The target was a cupin type-2 domain-containing protein from Bacteria candidate phyla, possibly a single domain of it.

Target sequence: MKIRVRELAQFRPDKMAKIALATTARTQLDLYCLAPGQEQKPHAHQDQDKIYFVLEGRGRVFLDGREETVDAGEAVVAPAGTTHGLVNAGTTPLLALVVVTPPPPHSA

Starting nanobody (VHH) sequence, numbered sequentially: EVQLVESGGGLVQAGESLRLSCAASGSTSGLNQKGWYRQPPGKQREGVAAIFGGDFIVYAESVKGRFAISKANAKNTVYLQMNSLRPEDTAVYYCKVRRGIDDYWGQGTQVTVSS

Here is the predicted structure of the unmutated complex.
């Protein structure tokens, strides 16, 4: 199934938007849409890896006590058990593909 | 420090319009978000419309096509034009601006829409 990811982008005035794109038995694929200054607060997944791939804009990824700037075309892997988060540190919209494997229990 | 004064609220009938204004004073340089939020009776405050990074406008789905946010930078003022008002738009409306990590809120203005 082909997905036109950027065409599904949506933003919310009060918090980031998370748009479910696909779920299989082994993988959940989402699009995260963050207006400037919006964030996904730091958290950890006990049994799930998470990958952020920035499609557009500039993010800062928090990963176990450090922050890295992540530009379009770059990815960050947060293995299971690592604390991770994302903030739109730029002045333009941030679009990120996000893979969670295996899917969260509520999506499986 | 930023001070915000909202005005333009009131009681109107369904289908009518109101225009809210929010005048900012004090240290107004460097604001990276300007927006309107509302708290309906007995509910949590929710986002209505915001301008991010100066030019990126976002609306809540429930108000798209009916409400329009705008700004007049020379007056340090942000506006919310609310058309085709419905009873569910009844709420206290708050102006918010952000500089860095600091949020500055207005006192709120009541909008009541009767059927």
């Amino acid at each position: 199934m082909k997905i036109r990811v950027r065409e599904l982008a949506q933003f919310r005035p009060d918090k980031m938007a998370k748009i479910a794109l696909a779920t299989t038995a082994r993988t959940q694929l989402d699009l995260y849409c963050l207006a400037p200054g919006q964030e996904q607060k730091p958290h950890a997944h006990q049994d799930q890896d998470k990958i952020y791939f920035v499609l557009e804009g500039r993010g800062r990824v928090f990963l176990d006590g450090r922050e890295e700037t992540v530009d379009a075309g770059e990815a960050v892997v947060a293995p299971a058990g690592t604390t991770h988060g994302l903030v739109n540190a730029g002045t333009t919209p941030l679009l990120a593909l996000v893979v969670v494997t295996p899917p969260p229990p509520h999506s499986a | 420090e930023v001070q915000l004064v909202e005005s333009g609220g009131g009681l109107v009938q369904a289908g009518e319009s109101l225009r809210l204004s929010c005048a900012a004073s004090g240290s107004t340089s460097g604001l990276n978000q300007k927006g309107w939020y509302r708290q309906p009776p007995g509910k949590q405050r929710e986002g209505v419309a915001a301008i991010f990074g100066g030019d990126f406008i976002v609306y809540a789905e429930s108000v798209k096509g009916r409400f329009a946010i705008s700004k007049a930078n020379a007056k340090n003022t942000v506006y919310l034009q609310m058309n085709s008002l419905r009873p569910e738009d009844t709420a206290v409306y708050y102006c918010k601006v952000r500089r860095g990590i600091d949020d500055y809120w207005g006192q709120g203005t009541q909008v009541t829409v009767s059927s």

All structures were computed, and every effect reported here reflects how a modelled interface was rated, not a measurement.

## Step 1

The binder edits G53I/I101E gave a predicted gain in binding over the starting design. In CDR2, G53 had made no stable contact, whereas I53 rested against target T91. Position 101, in CDR3, had no stable contact in either form. A branched hydrocarbon side chain covering part of the threonine is a plausible source of the gain, although the edits were not tested separately. This variant became the template, the best design so far.

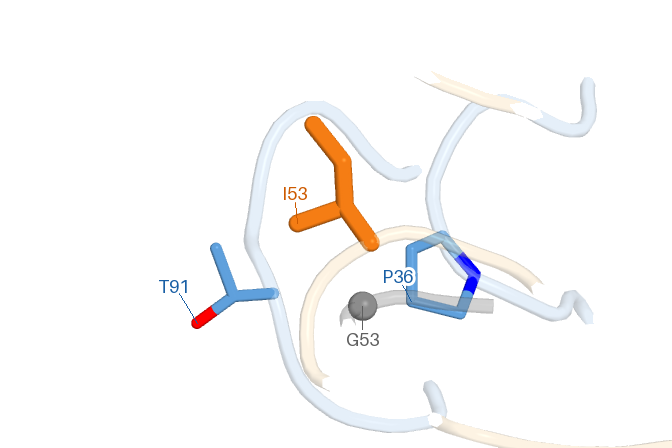
G53I near target P36 and T91, with the old side chain in gray, the new one in orange and target residues in blue. Dashes in these pictures mark polar contacts in a single prediction; a bond that most other predictions lack is treated as absent in the text.

## Step 2

Q33E/I53P left predicted binding essentially unchanged. In CDR1, Q33 and E33 both only grazed target P13. P53 kept the contact with target T91 and added one with P36, while binder F52 lost its contact with target Q38. These shifts may have offset each other, and position 53 did not appear to require isoleucine. The template was retained.

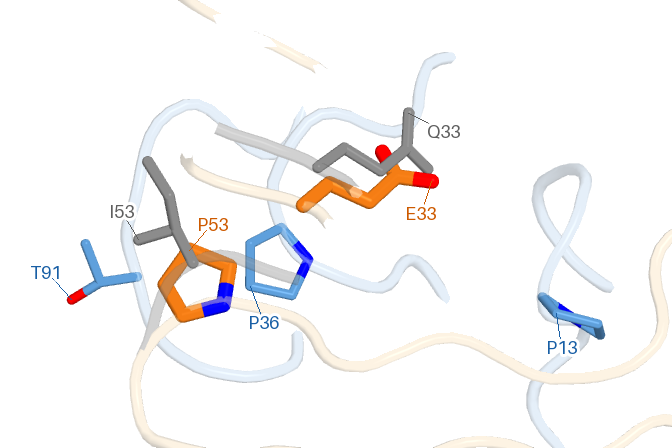
I53P and Q33E with target P13, P36 and T91.

## Step 3

Q33V/A50G/R98L caused a large predicted loss, and the complex could not be modelled with confidence. In the template, A50 of CDR2 lay against target P13, while Q33 and the CDR3 residue R98 only brushed target P13 and G37, respectively. Glycine removes the methyl group that met the proline ring and may also loosen the binder's strand, but the other edits could have contributed. None was kept.

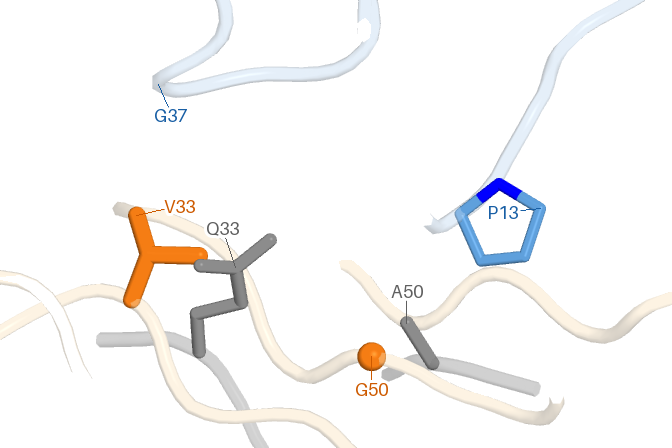
A50G and Q33V with target P13 and G37.

## Step 4

F56L/V58T/Y59A, all in CDR2, was computed to be strongly unfavorable and yielded no reliable binding mode. F56 had sat against target F11, A35, P36 and P93, and V58 against F11, R12 and P13; Y59 was marginal. Leucine is shorter than phenylalanine, and threonine replaces a valine methyl with a hydroxyl, so together they may have covered this largely nonpolar surface less well. The template stood.

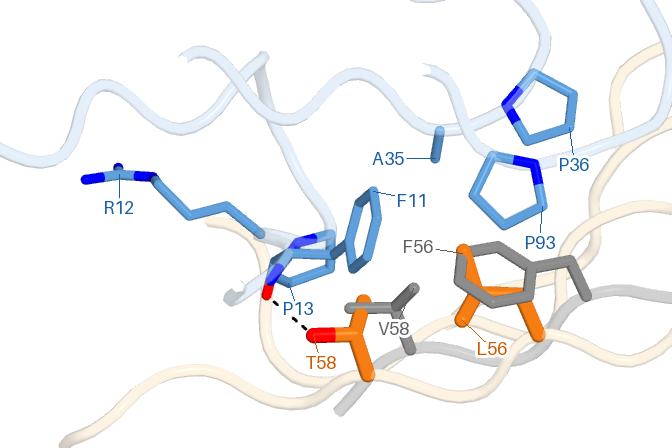
F56L and V58T with target F11, R12, P13, A35, P36 and P93.

## Step 5

F52Q/F56L/Y59R was predicted to impair binding severely and was discarded. The template's F52, in CDR2, spanned target P13, A35, P36 and Q38, sharing A35 and P36 with binder F56. Aromatic rings stack well on prolines, and exchanging both rings for a polar amide and a leucine probably weakened that patch. The variant's placement was too uncertain to assign new contacts, including any for R59.

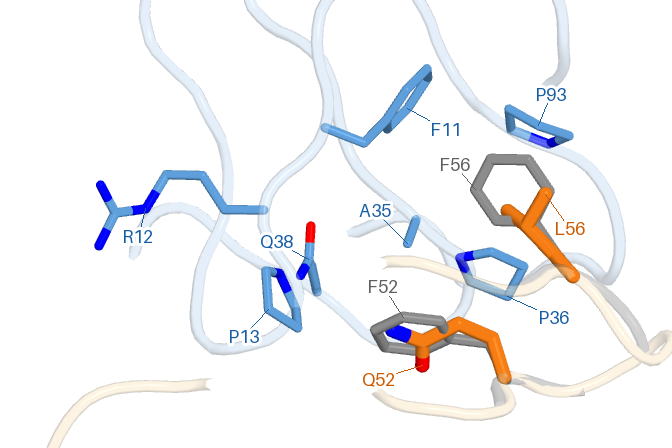
F52Q and F56L, overlaid on the template's pose, with target F11, R12, P13, A35, P36, Q38 and P93.

## Step 6

A large predicted loss also followed F52I/F56L/R98W, which was not carried forward. No dependable complex was obtained. Both phenylalanines facing target A35 and P36 had been replaced by hydrophobic residues, which suggests that hydrophobicity without the right shape and reach was insufficient. The bulky tryptophan at 98, where arginine had only skimmed target G37, remained another possible cause.

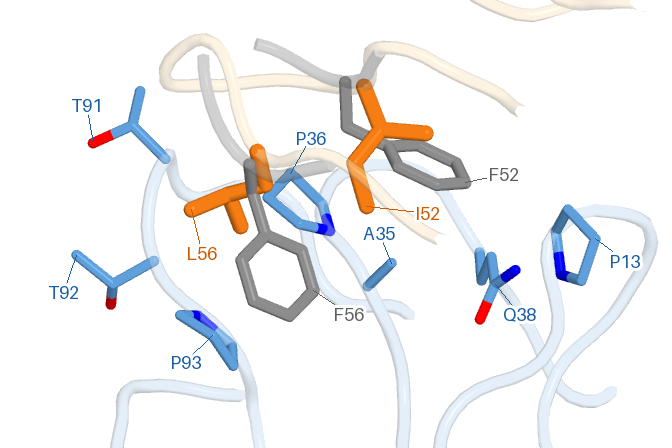
F52I and F56L, overlaid on the template's pose, with target P13, A35, P36, Q38, T91, T92 and P93.

## Step 7

G54R/F56Y was computed to be highly unfavorable, leaving the binder without a well-defined position. G54, in CDR2, had lightly touched target T91. Arginine there could crowd the interface or strain a turn that relies on glycine's flexibility. Tyrosine preserved the ring at 56 but added a hydroxyl near target F11, A35 and P93, where it might lack a partner. Neither explanation was isolated, and both edits were dropped.

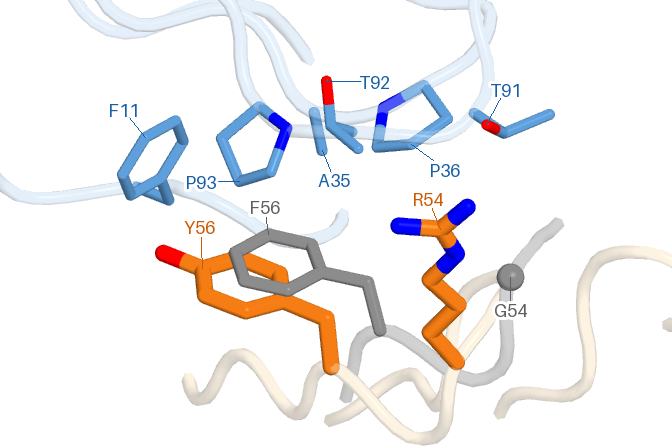
F56Y and G54R with target F11, A35, P36, T91, T92 and P93.

## Step 8

For A50G/F52Y/F56M, the outcome was a large predicted loss, and the template was kept. The edits removed the methyl group on target P13, added a hydroxyl to the ring beside P13 and P36, and put a flexible chain in place of the ring beside F11 and P93. With neighboring contacts altered at once and no trustworthy model of the result, the loss could not be assigned to any one edit.

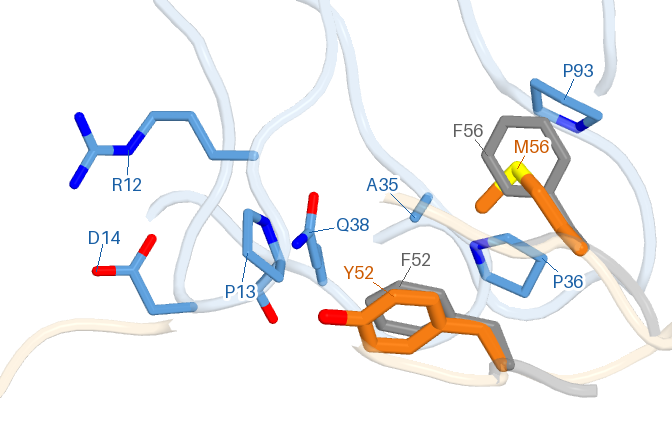
F52Y and F56M, overlaid on the template's pose, with target R12, P13, D14, A35, P36, Q38 and P93.

## Step 9

F52N/F56Y was predicted to impair binding greatly and gave no credible docked arrangement. Asparagine is short and polar, and probably could not bridge target P13 and P36 as F52 had. Tyrosine at 56 again brought a hydroxyl to a mostly nonpolar patch, though its own effect remained unresolved. The pair was set aside.

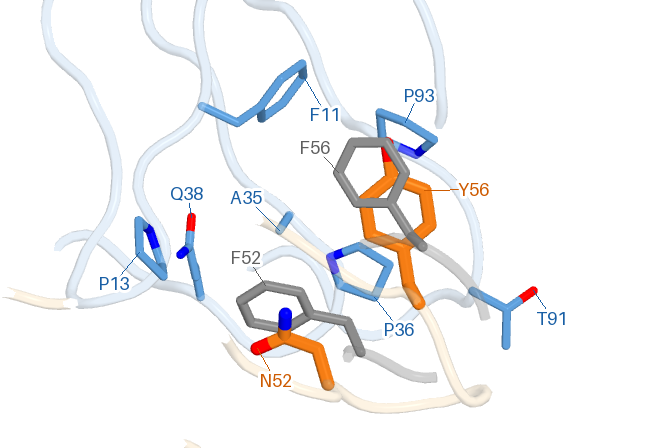
F56Y and F52N with target F11, P13, A35, P36, Q38, T91 and P93.

## Step 10

F52M/Y59W produced a large predicted loss, although here the new contacts could be read. M52 still met target A35 and P36 but no longer reached P13 or Q38, and binder A50 also lost its contact with P13. W59, like Y59, only grazed target F11 and P13. The reduced coverage of P13 was the likeliest explanation, pointing to a need for the broad ring at 52. The template was unchanged.

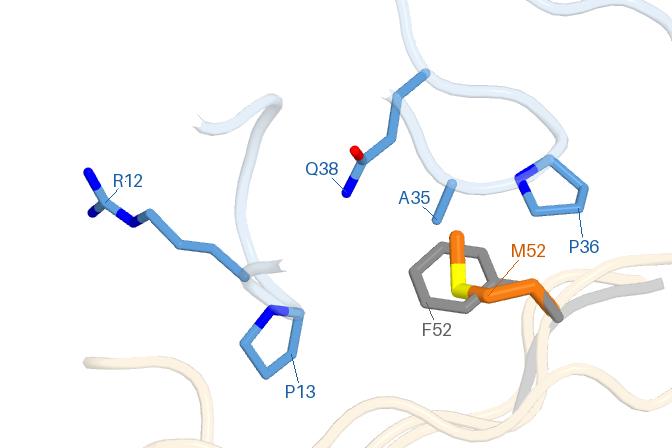
F52M with target R12, P13, A35, P36 and Q38.

## Step 11

F52I/V58A was computed to be very unfavorable and was not adopted. In the template, F52 and V58 both bore on target P13, with V58 extending to F11 and R12. Shrinking both side chains presumably left this target loop poorly covered, even though the replacements were nonpolar. The model did not settle on a reliable interface.

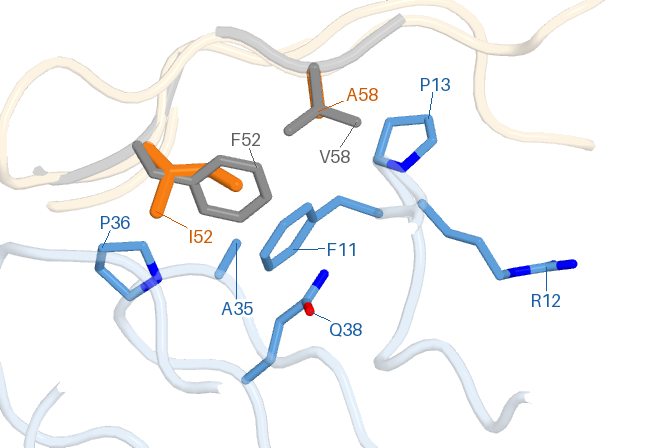
F52I and V58A, overlaid on the template's pose, with target F11, R12, P13, A35, P36 and Q38.

## Step 12

With F52A/I53G/F56Q came another large predicted loss, and no convincing complex. The edits stripped away the ring over target P13 and P36, removed the side chain on T91, and placed a polar amide where F56 had met F11 and P93. Much of the nonpolar contact surface of CDR2 was thus removed together, which probably accounts for the result. The template stayed in place.

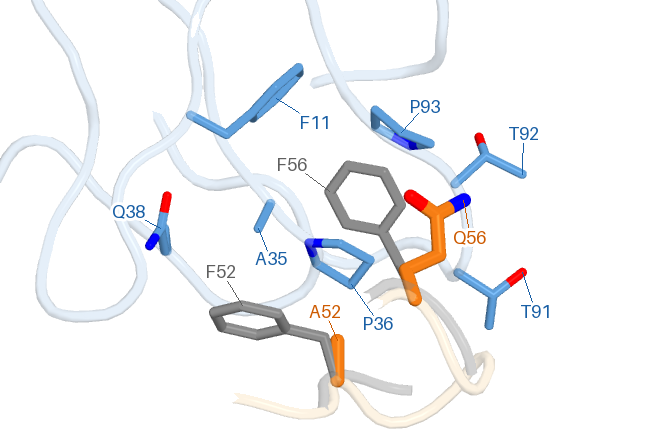
F52A and F56Q, overlaid on the template's pose, with target F11, A35, P36, Q38, T91, T92 and P93.

## Step 13

F52W/I53Q was predicted to impair binding, though less severely than the other variants at 52. W52 stayed against target P13, A35 and P36 and formed a hydrogen bond to the P36 backbone, but lost Q38. Q53 made only glancing contact with target T91. A large ring therefore seemed able to hold much of the site, but the new bond evidently did not make up for the other changes. Neither edit was kept.

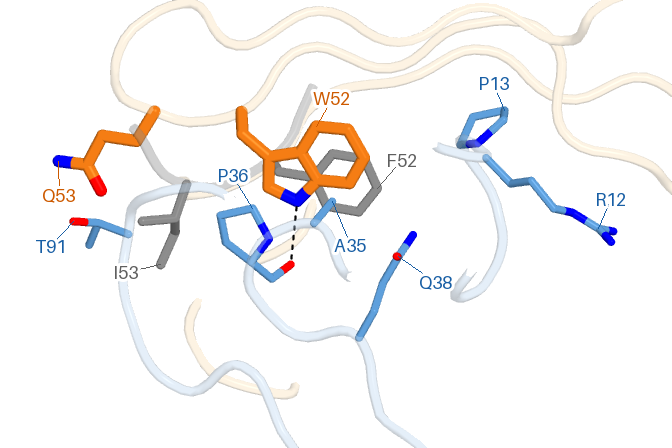
F52W and I53Q with target R12, P13, A35, P36, Q38 and T91.

## Step 14

F56V/R98P led to a large predicted loss and was discarded, its binding mode undetermined. Valine was probably too short to reach across target F11, A35, P36 and P93 as F56 had. R98 had contributed little direct contact, but proline lacks a backbone NH and could have distorted the base of CDR3.

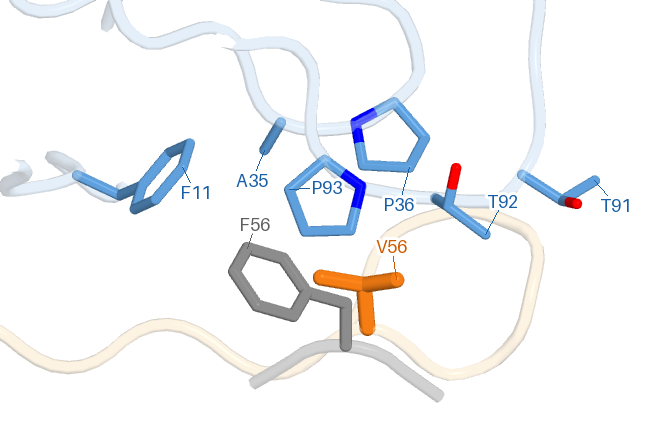
F56V with target F11, A35, P36, T91, T92 and P93.

## Step 15

A50Y/I53T was computed to be about neutral. Despite its size, Y50 only brushed target P13, against which A50 had rested. T53 contacted both target T91 and P36, and binder Q33 gained a hydrogen bond to the P36 backbone. The added contacts may have balanced the weaker one at 50, and threonine, like proline, appeared acceptable at 53. The template was not replaced.

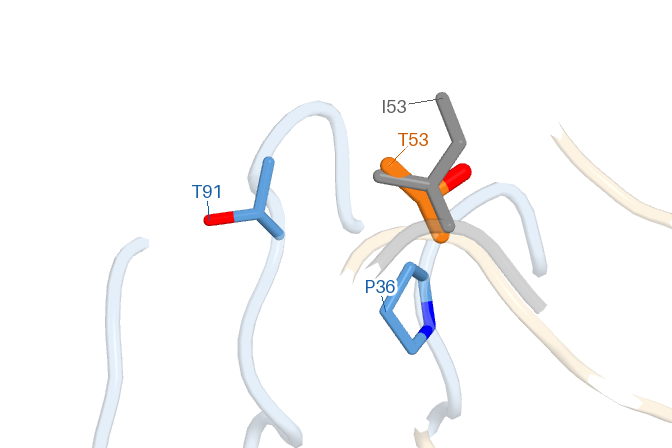
I53T with target P36 and T91.

## Step 16

G30N/A50T/D102K was predicted to improve binding. T50 preserved alanine's contact with target P13 and added a hydrogen bond to that residue's backbone. Threonine suits such a site because it carries a methyl for the proline ring and a hydroxyl for the carbonyl. Positions 30 (CDR1) and 102 (CDR3) had no stable target contact before or after, making A50T the most likely contributor, though it was not tested alone. All three edits entered the template.

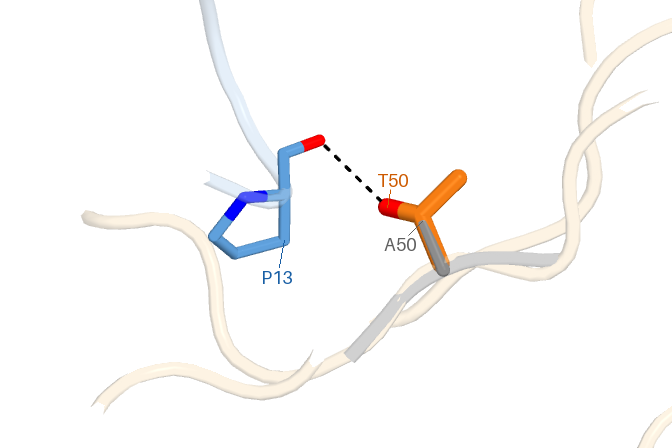
A50T with target P13.

## Step 17

Against the updated template, Q33L/F52W/V58E gave a large predicted loss and could not be placed reliably. Q33 had only skimmed target P36 and G37, and W52 had been compatible with a defined interface in step 13. This casts suspicion on V58E, which put a charge where valine had lain against target F11, R12 and P13. Any attraction to R12 was apparently not enough to rescue the combination, and it was dropped.

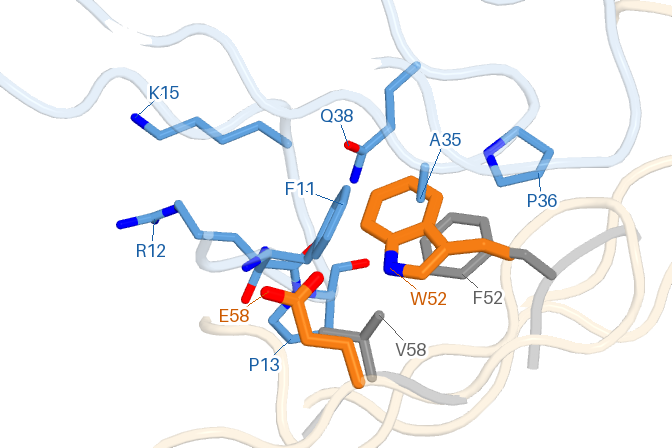
F52W and V58E, overlaid on the template's pose, with target F11, R12, P13, K15, A35, P36 and Q38.

## Step 18

K34E/D55G/F56M was computed to be favorable and became the template. M56 contacted target F11, A35 and P93, just as F56 had in the preceding template, so a long, flexible nonpolar chain could stand in for the ring. This suggests that the loss in step 8 owed more to the accompanying edits or the earlier background. Positions 34 (CDR1) and 55 (CDR2) made no stable target contact in either design, and the contacts did not explain the gain.

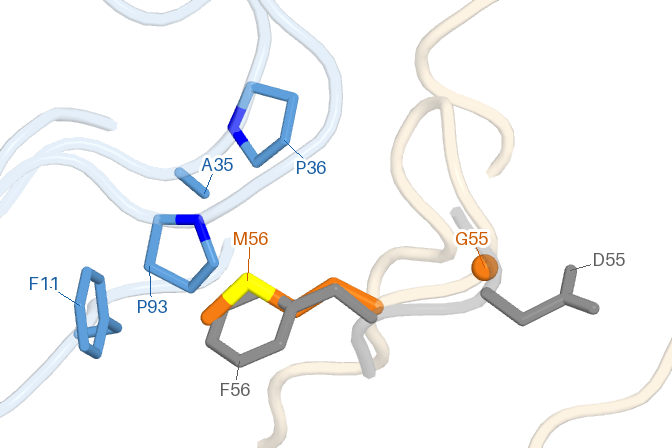
F56M and D55G with target F11, A35, P36 and P93.

## Step 19

G54I/M56E/Y59I was predicted to impair binding sharply, with no well-supported complex, and was not kept. Glutamate approaches methionine in length, but its charge would be costly to bury against target F11, A35 and P93. G54 and Y59 had only lightly touched target T91 and P13, respectively, although losing glycine at 54 could again have strained the loop.

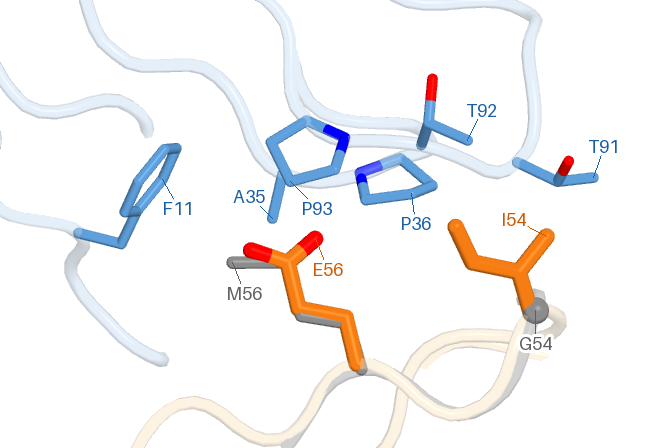
M56E and G54I, overlaid on the template's pose, with target F11, A35, P36, T91, T92 and P93.

## Final design and target preferences

The best design was the template from step 18, carrying G30N/K34E/A50T/G53I/D55G/F56M/I101E/D102K. It showed a large predicted gain over the start, and its interface was modelled with confidence.

Final sequence: EVQLVESGGGLVQAGESLRLSCAASGSTSNLNQEGWYRQPPGKQREGVATIFIGGMIVYAESVKGRFAISKANAKNTVYLQMNSLRPEDTAVYYCKVRRGEKDYWGQGTQVTVSS

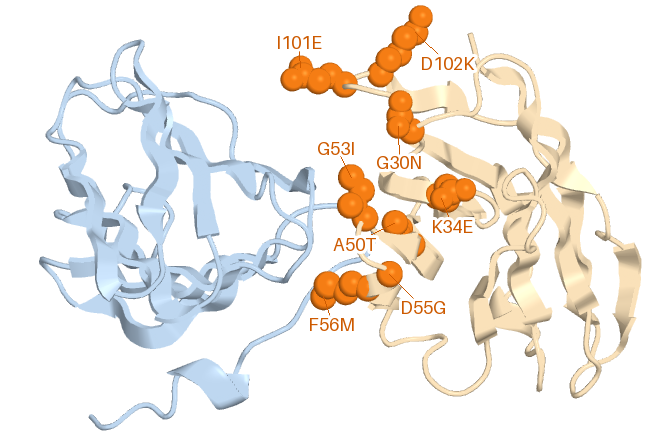
The whole final complex, with the target in pale blue, the binder in pale orange and side chains that differ from the start as orange spheres.

The predictions favored a mostly nonpolar CDR2 face laid over the target's proline-bearing loops, with framework Y37 resting on target D14. At binder position 52 they favored phenylalanine, spanning target P13, A35, P36 and Q38; every variant that replaced it fared worse. Position 56 suited a long nonpolar side chain, methionine or phenylalanine, against target F11, A35 and P93, and position 58 suited valine against F11, R12 and P13. Threonine at 50 offered both packing and a backbone hydrogen bond to target P13. Position 53 was more permissive, with isoleucine, proline or threonine each resting on target T91.

The predictions disfavored variants with smaller or polar residues at 52 and 58, shorter, polar or charged residues at 56, glycine at 50, or bulky residues at 54. Because edits always came in combination, and variants altering Y59 or R98 also lost ground, these cautions apply more firmly to the patch as a whole than to any single substitution.